# Nanobody mutations at a helix and loop of a Campylobacter nitroreductase family protein

A glycine sits where a helix gives way to a loop on the target, a nitroreductase family protein from Campylobacter. Having no side chain, it leaves the backbone accessible beside a valine and a leucine. The site examined here comprised this helix, the loop and a second helix rich in polar residues.

Target sequence: MNFKEALNFRHACKVFDENKKINSADFDDILEAGRLAPSSMGMQPWEFEVVEDKELLQNLKKACWDQVQITTASKVVVIYAKIDDLRASSDYAKSIICSRKDKSEDEQKAYLQKYANMLKDNEGTSDKELFGWARAQCYLAAQNMMMQAAFLGIDSCPMEGFVRGQLEGVLGIDTKQKRVALVLTFGYRKNTISQKYRRDIKDIVSYR

Starting nanobody (VHH) sequence: EVQLVESGGGLVQAGGSLRLSCVASGITISNHTLAWYRQPPGNERDWVATIYGSSTYYADSVKGRFTVSRDNAKNTLYLQMNSLEPEDTATYYCWDRKDKIWGQGTLVTVSS

Structure prediction before any mutation:
Amino acid sequence: MNFKEALNFRHACKVFDENKKINSADFDDILEAGRLAPSSMGMQPWEFEVVEDKELLQNLKKACWDQVQITTASKVVVIYAKIDDLRASSDYAKSIICSRKDKSEDEQKAYLQKYANMLKDNEGTSDKELFGWARAQCYLAAQNMMMQAAFLGIDSCPMEGFVRGQLEGVLGIDTKQKRVALVLTFGYRKNTISQKYRRDIKDIVSYR
Amino acid sequence: EVQLVESGGGLVQAGGSLRLSCVASGITISNHTLAWYRQPPGNERDWVATIYGSSTYYADSVKGRFTVSRDNAKNTLYLQMNSLEPEDTATYYCWDRKDKIWGQGTLVTVSS
Repeated sequence: MNFKEALNFRHACKVFDENKKINSADFDDILEAGRLAPSSMGMQPWEFEVVEDKELLQNLKKACWDQVQITTASKVVVIYAKIDDLRASSDYAKSIICSRKDKSEDEQKAYLQKYANMLKDNEGTSDKELFGWARAQCYLAAQNMMMQAAFLGIDSCPMEGFVRGQLEGVLGIDTKQKRVALVLTFGYRKNTISQKYRRDIKDIVSYR
Repeated sequence: EVQLVESGGGLVQAGGSLRLSCVASGITISNHTLAWYRQPPGNERDWVATIYGSSTYYADSVKGRFTVSRDNAKNTLYLQMNSLEPEDTATYYCWDRKDKIWGQGTLVTVSS
């Protein structure tokens, strides 16, 4: 499968075949694609949680407007956007920036200051602002995962259709530290798909 | 060995109150996400409330009526249930997210 074919293969799969399970090697490749995704300043502001507990999945489904992709999927991945760990003073930010053994101590300090300035001057430092910035990065990881799945002939659905307080309460997370960016489901389609609709390229691209 | 033991269930009239307890052993609850779930007769287990650190979360059906709390010294999770309605009739379970351990459940029956 080439990349253009994968772009057409990938769609929002609403119902998966419950009898078909993703093998562990293919799912490891999907997770690796997420791990290798780019992020602003390399901050990797995500955590991935694979949810396998059936009772937890039933309650996640309720928080997701009873969408059946949660319970019919072979794999459900919750992608979290970090918040407190993204503060320039955090141990996480220092660890990410200072983990590069090919950088001098002075280069690491300069990069950390550049990161602090980017937050202060451009993105903001409130919980809401950090979440918004981190969530944008999480979608890059999510798209990498979905494309890797498509290359393997695996269907996916990116989900934002959830009641946030319910979902995060069921997941039992500390929302000062992280919040749900989105939920990804993976599996094999049960039904044939309809053709993609997209606006014409001339309607969305301009030149200056 | 991690164990969770619920108590405090019983029969109560609509509009009444109950306080459920979940005593934990084998863990230190301050470091764990703990939750209350309930299973109405003939139905699936529904999420009720979660506590982690200083954060608490509630299902929409119980907000304003139920309060989850904990006592770290007694290693005990609580659910204060006020303004009980017949729809609150269920077996209530405490749950530890980290160890994926359920308690045995305590039955709450709310009569009209």

All structures and binding outcomes were predicted from models of the complex, and none was measured. Residues are numbered sequentially along each chain, without an antibody numbering scheme. Each variant was made from the running best and compared with it, beginning with the starting nanobody, which could not be placed reliably on the target.

## 1. Thr33 to Leu

Mutating the binder's Thr33 to Leu in CDR1 was predicted to destabilize the complex. A small hydroxyl-bearing side chain became larger and hydrophobic, but neither model was reliable enough for contacts to explain the result. Thr33 was retained.

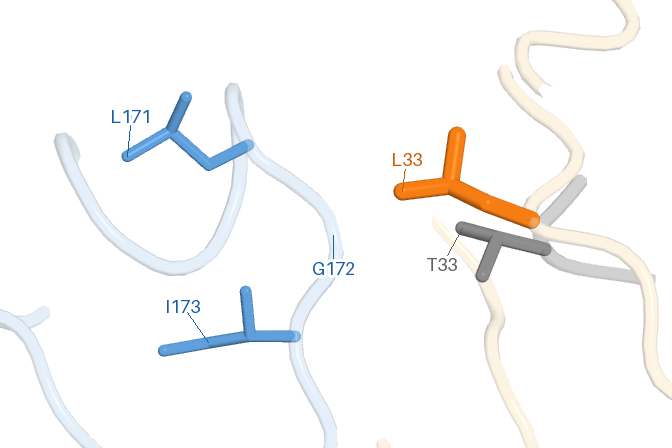
Thr33 to Leu near target Leu171, Gly172 and Ile173, with the old side chain in gray, the new one in orange and target residues in blue. Each close-up shows one of several predicted models, with close polar atoms joined by dashes; the discussion ignores those that don't recur across predictions.

## 2. Gly53 to Ser

Replacing Gly53 with Ser in the binder's CDR2 left the predicted affinity essentially unchanged. The added hydroxyl could not be assigned a partner because the binding orientation remained uncertain, and Gly53 stayed.

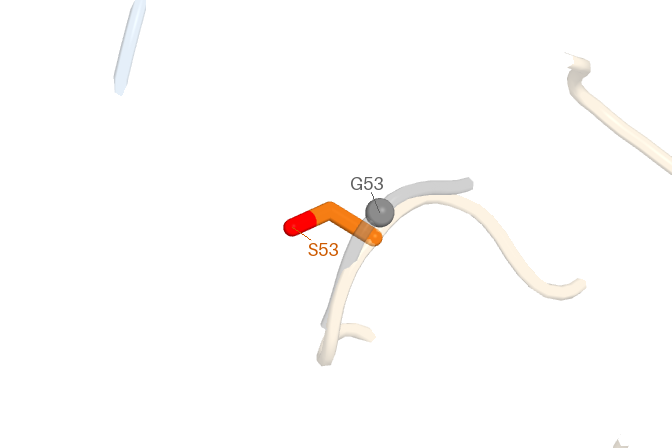
Gly53 to Ser, with no target residue close enough to be drawn.

## 3. Tyr52 to Lys

Tyr52 to Lys, also in CDR2, was disfavored by the calculation. It exchanged an aromatic ring for a long, positively charged chain. With the binder's placement still unresolved, no structural cause could be given, and the starting nanobody remained the running best.

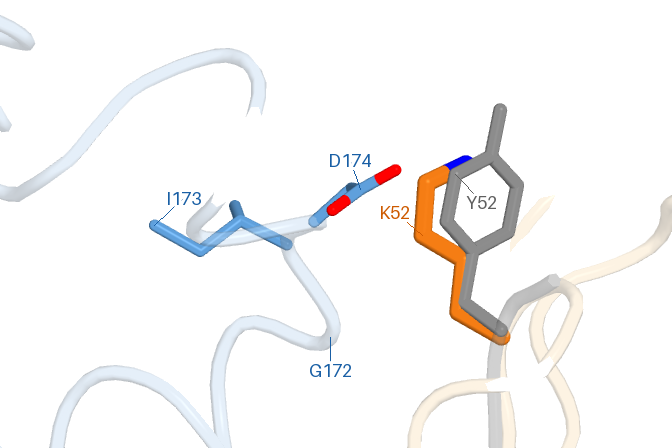
Tyr52 to Lys near target Gly172, Ile173 and Asp174.

## 4. Arg97 to Phe

In the binder's CDR3, Arg97 to Phe was predicted to stabilize the complex greatly. The model now had a defined orientation, with Phe97 lying against the target's Val170, Leu171 and Gly172 at the end of the helix. A flat, nonpolar ring probably suited these hydrophobic residues and the open surface at the glycine better than a flexible, charged arginine. This variant became the running best.

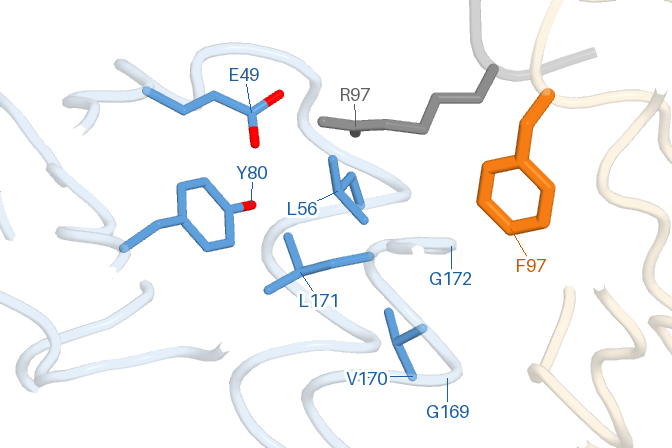
Arg97 to Phe with surrounding target residues, including Val170, Leu171 and Gly172.

## 5. Ala59 to Asn

Mutation of Ala59 to Asn, at the end of CDR2, was expected to reduce affinity. Alanine had made no consistent contact, and the larger, polar asparagine only grazed the target's Gln166. So small a contact did not account for the loss. The mutation was not carried forward.

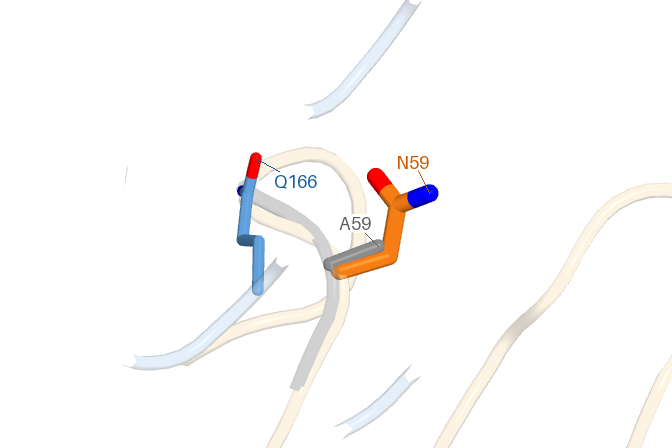
Ala59 to Asn beside target Gln166.

## 6. Tyr57 to Phe

The calculation was indifferent to Tyr57 to Phe in CDR2. Both rings rested on the target's Gly165 and Gly169, which lie one helical turn apart and leave room for a ring to approach closely. The binder's Tyr52 gained a hydrogen bond to target Asp174 while losing its contacts with Ile173 and Thr175, including a hydrogen bond to the latter. The hydroxyl at position 57 appeared dispensable, but without a gain Tyr57 was kept.

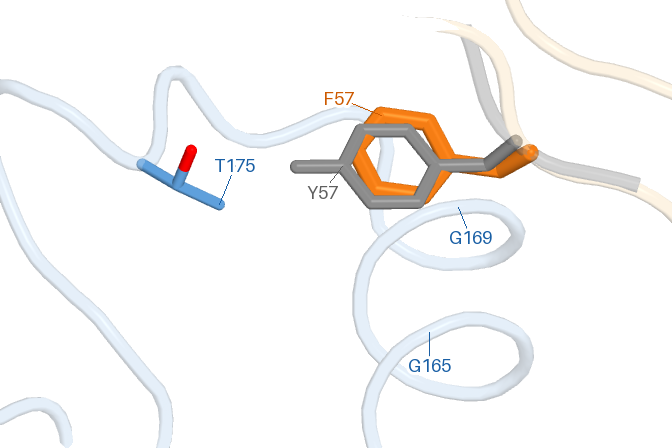
Tyr57 to Phe near target Gly165, Gly169 and Thr175.

## 7. Thr28 to Ile

Thr28 to Ile in CDR1 was predicted neither to stabilize nor to destabilize the complex. Neither side chain met the target consistently, so the added hydrophobic surface had no evident partner. The binder's Tyr52 again lost its hydrogen bond to target Thr175, suggesting that this bond contributed little. The running best was unchanged.

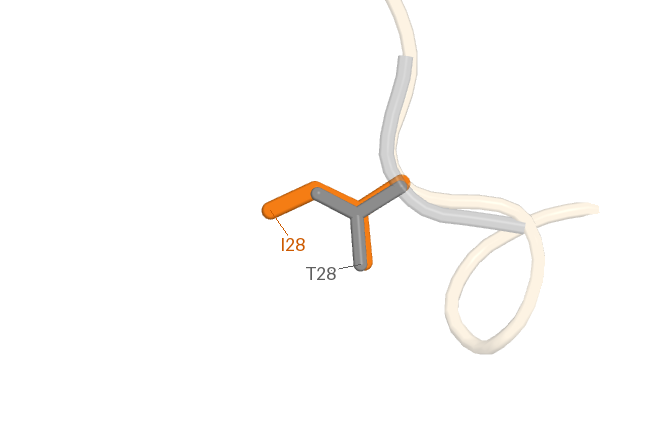
Thr28 to Ile, with no target residue within drawing range.

## 8. Tyr52 to Gly

Changing the binder's Tyr52 to Gly was expected to enhance affinity. The tyrosine had lain along the target loop at Ile173, Asp174 and Thr175 and formed a hydrogen bond with Thr175, whereas glycine made no lasting contact. The lost contacts therefore did not explain the gain. A large side chain may have crowded the loop, which would also fit the earlier result with lysine, or glycine may have let CDR2 adopt a more suitable backbone shape. Gly52 joined Phe97 in the running best.

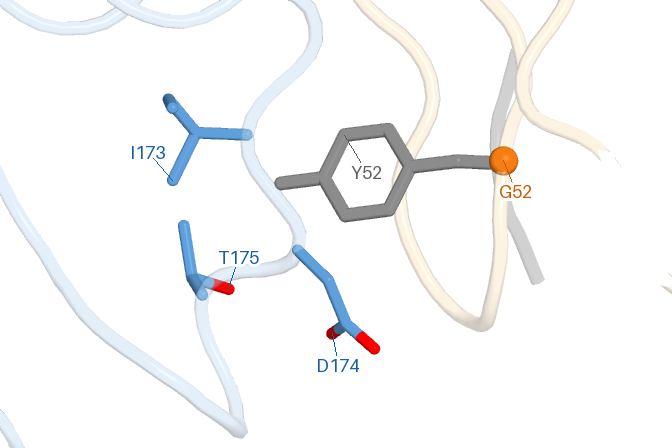
Tyr52 to Gly alongside target Ile173, Asp174 and Thr175.

## 9. Ser55 to Thr

Ser55 to Thr in CDR2 had no appreciable effect on predicted affinity. Serine had formed a hydrogen bond with the target's Thr175, while the branched threonine only brushed that residue. The bond was probably worth little, as is common where water can take a partner's place. Ser55 was retained.

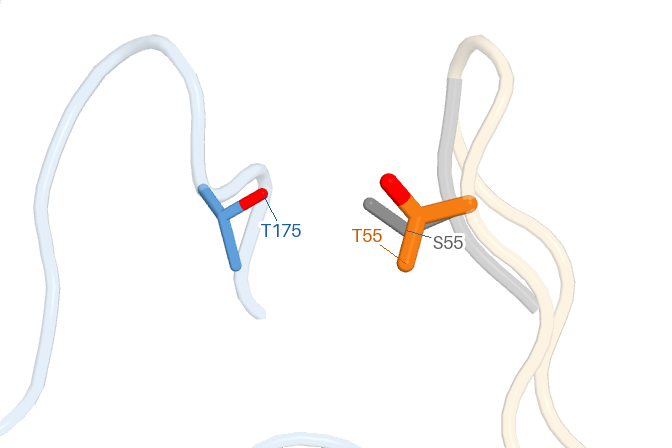
Ser55 to Thr next to target Thr175.

## 10. Phe97 to Ser

The calculation strongly disfavored Phe97 to Ser in CDR3. Serine stayed against the target's Gly172 and formed a hydrogen bond with its backbone, but no longer reached Val170 or Leu171. Hydrogen bonds also appeared from binder Tyr37 to the backbone of target Val170 and from binder Tyr57 to target Thr175. These polar gains apparently could not replace the nonpolar surface that the ring had covered, and Phe97 stayed.

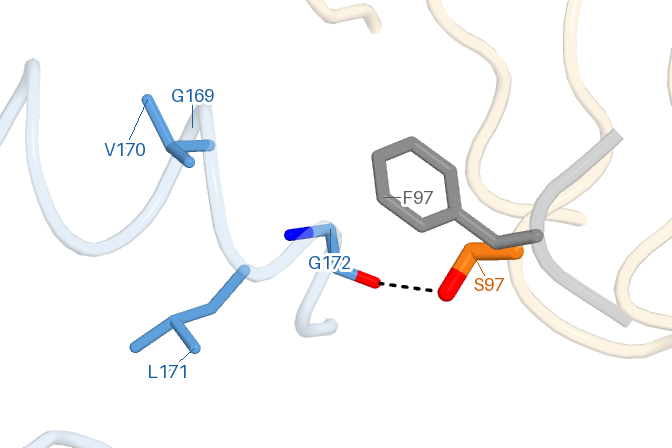
Phe97 to Ser near target Gly169, Val170, Leu171 and Gly172.

## 11. Tyr58 to Phe

With Tyr58 mutated to Phe in CDR2, the complex was predicted to be about as stable as before. Each residue made only marginal contact with the target's Gln166, so removing the hydroxyl seemed to take nothing from the interface. The mutation was not adopted.

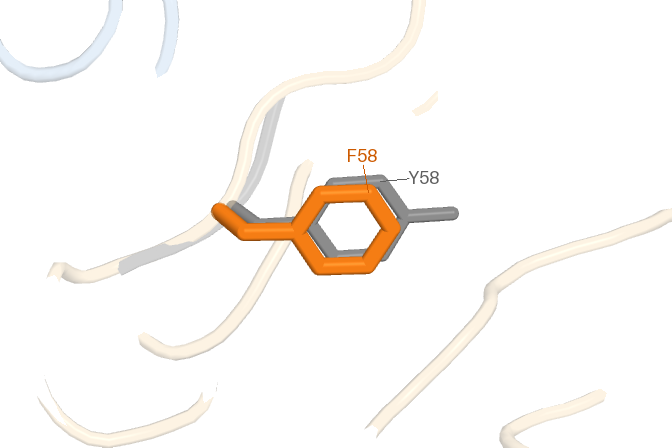
Tyr58 to Phe, with no target residue near enough to be shown.

## 12. Ser54 to Asn

Ser54 to Asn, another CDR2 mutation, was neither favored nor disfavored by the calculation. Serine had no regular partner on the target, and the longer amide side chain found none either. The running best kept Ser54.

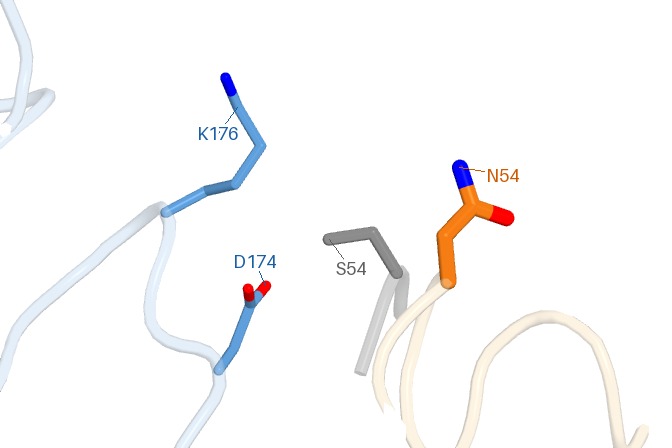
Ser54 to Asn near target Asp174 and Lys176.

## 13. Phe97 to Arg

Returning Phe97 to Arg, now with Gly52 present, was expected to reduce affinity sharply. Arginine formed a salt bridge with the target's Glu49 and a hydrogen bond to the backbone of Leu171, and binder Thr33 gained a hydrogen bond to the backbone of target Gly172. Arg97 still lay against Leu171 and Gly172 but had lost Val170.

As with serine, added polar contacts accompanied a worse prediction. Incomplete cover of the hydrophobic patch and the cost of stripping water from a charged group may have outweighed the salt bridge. Phe97 was retained.

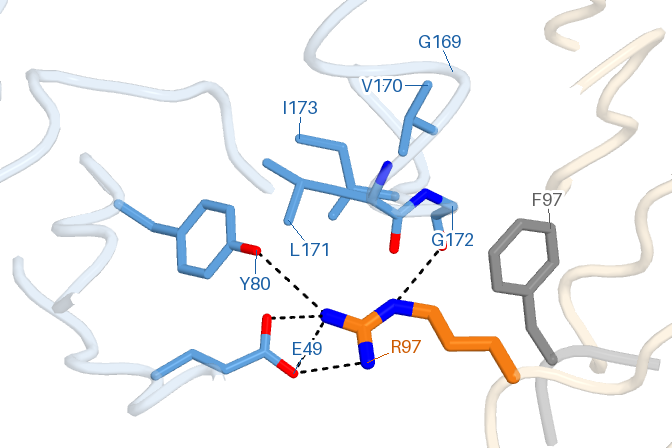
Phe97 to Arg with nearby target residues, including Glu49, Val170, Leu171 and Gly172.

## 14. Tyr57 to Phe

In the Gly52 background, Tyr57 to Phe again left the expected affinity about the same. The binder's ring exchanged a contact with target Glu168 for one with Thr175 and remained over Gly165 and Gly169. Cover of the glycine pair, common to both side chains in both backgrounds, was probably the main role of this position. Tyr57 stayed.

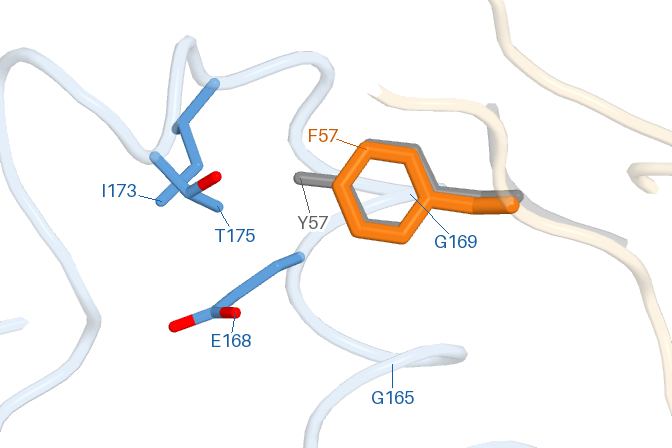
Tyr57 to Phe near target Gly165, Glu168, Gly169, Ile173 and Thr175.

## 15. Phe97 to Val

Phe97 to Val was predicted to destabilize the complex. Of the ring's partners on the target, valine kept only Gly172, and the binder's framework residue Glu44 lost its contact with target Gln58. The penalty was smaller than with serine or arginine, suggesting that nonpolar character helped but that a larger side chain was needed to reach Val170 and Leu171. The running best was unchanged.

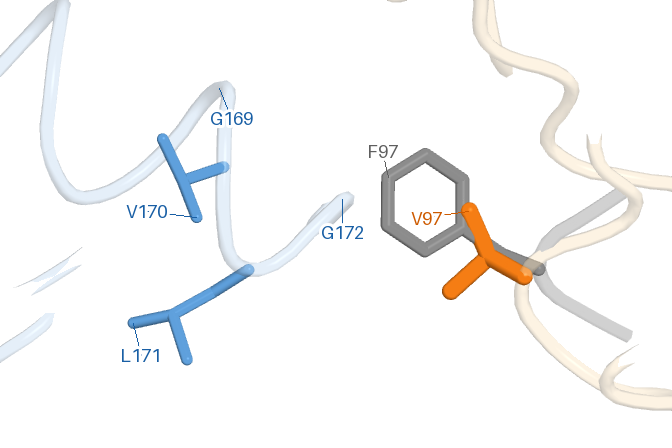
Phe97 to Val near target Gly169, Val170, Leu171 and Gly172.

## 16. Ala59 to Asn

Introduced into the design carrying Gly52, Ala59 to Asn was favored by the calculation. Asparagine again only grazed the target's Gln166, where alanine had made no consistent contact, but this time other CDR2 residues gained hydrogen bonds. Binder Ser54 bonded to target Asp174, Ser55 to the backbone of Thr175, and the backbone of Tyr58 to Gln166.

The disfavored Asn59 variant had differed from this one only in having Tyr52. Asparagine may therefore have acted indirectly, supporting a CDR2 arrangement that became accessible once the bulky tyrosine was gone. Asn59 was carried into the running best.

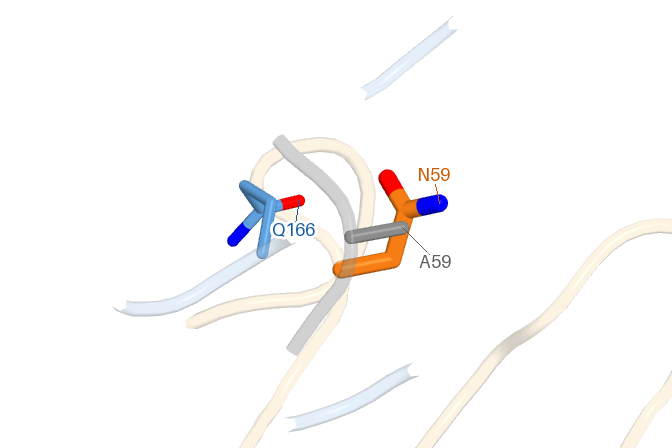
Ala59 to Asn beside target Gln166.

## 17. Tyr58 to Arg

Mutating the binder's Tyr58 to Arg made little difference to the predicted stability of the complex. The hydrogen bond to target Gln166 persisted, as it came from the binder's backbone. This probably explained why an aromatic and a charged side chain served equally well. Tyr58 was kept.

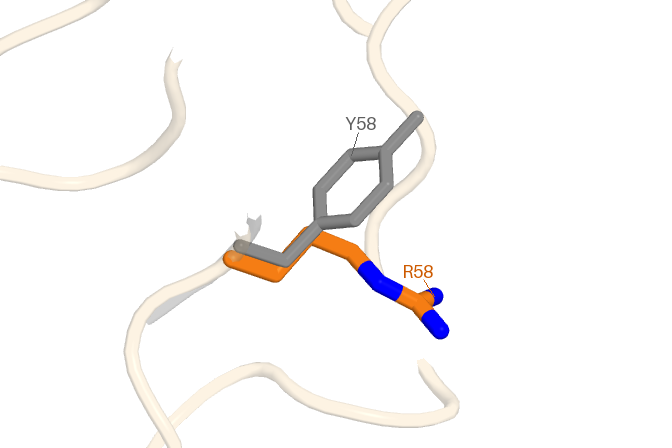
Tyr58 to Arg, with no target residue close enough to appear.

## 18. Asn59 to Thr

A reduction in affinity was expected for Asn59 to Thr in CDR2. Threonine skimmed the target's Gln166 much as asparagine had, but its neighbors changed. Binder Tyr58 lost its backbone hydrogen bond to Gln166, and binder Asp60 lost both backbone and side-chain hydrogen bonds to the same residue. Threonine branches close to the main chain and may have shifted this segment out of alignment. Asn59 was retained.

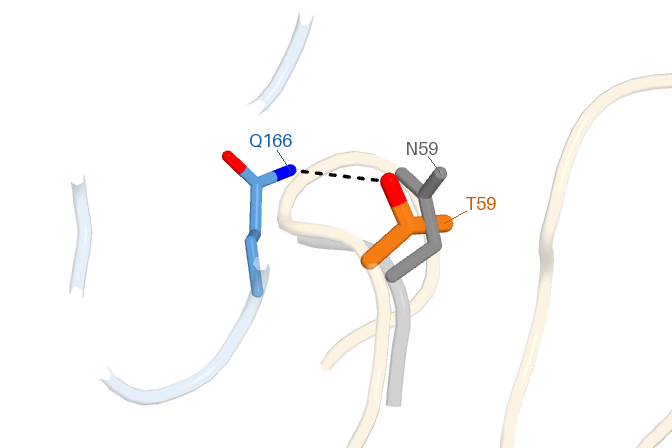
Asn59 to Thr beside target Gln166.

## The resulting design and what the predictions favor

The best design overall was variant 16, which combined Arg97 to Phe, Tyr52 to Gly and Ala59 to Asn. It was predicted to form a far more stable complex than the starting nanobody, and its interface was modeled with confidence.

Final sequence: EVQLVESGGGLVQAGGSLRLSCVASGITISNHTLAWYRQPPGNERDWVATIGGSSTYYNDSVKGRFTVSRDNAKNTLYLQMNSLEPEDTATYYCWDFKDKIWGQGTLVTVSS

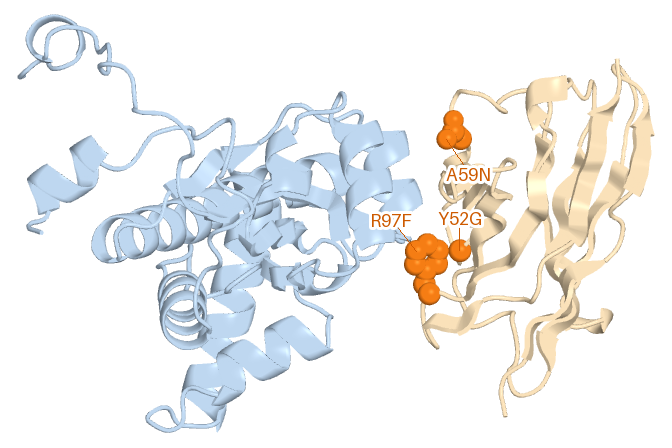
The whole final complex, with the target in pale blue, the binder in pale orange and side chains that differ from the start as orange spheres.

In this model, unmutated residues supplied much of the interface. Binder Trp47 covered target Gln166, Gly169 and Val170, and both Trp47 and Thr50 formed hydrogen bonds to the backbone of Gly169. Binder Thr33 rested on target Gly172, and Tyr57 bonded to the backbone of Ile173. On the target's polar helix, binder Arg45 and Asp46 formed salt bridges with Glu55 and Lys62, respectively. The framework residues were never varied, so their individual contributions were not established.

Above all, the predictions favor a large nonpolar side chain at binder position 97, best Phe among those tried, to cover target Val170, Leu171 and Gly172. They accept either Tyr or Phe at position 57 over the target's Gly165 and Gly169. They favor Gly at position 52 and, in its presence, Asn at position 59, with the flanking residues 58 and 60 hydrogen bonded to target Gln166. Positions 28, 53, 54, 55 and 58 tolerated the mutations tested.

The predictions argue against Tyr or Lys at position 52, Thr at position 59 and, less certainly, Leu at position 33. Most of all, they disfavor small or charged side chains at position 97, even when these bring additional hydrogen bonds or a salt bridge.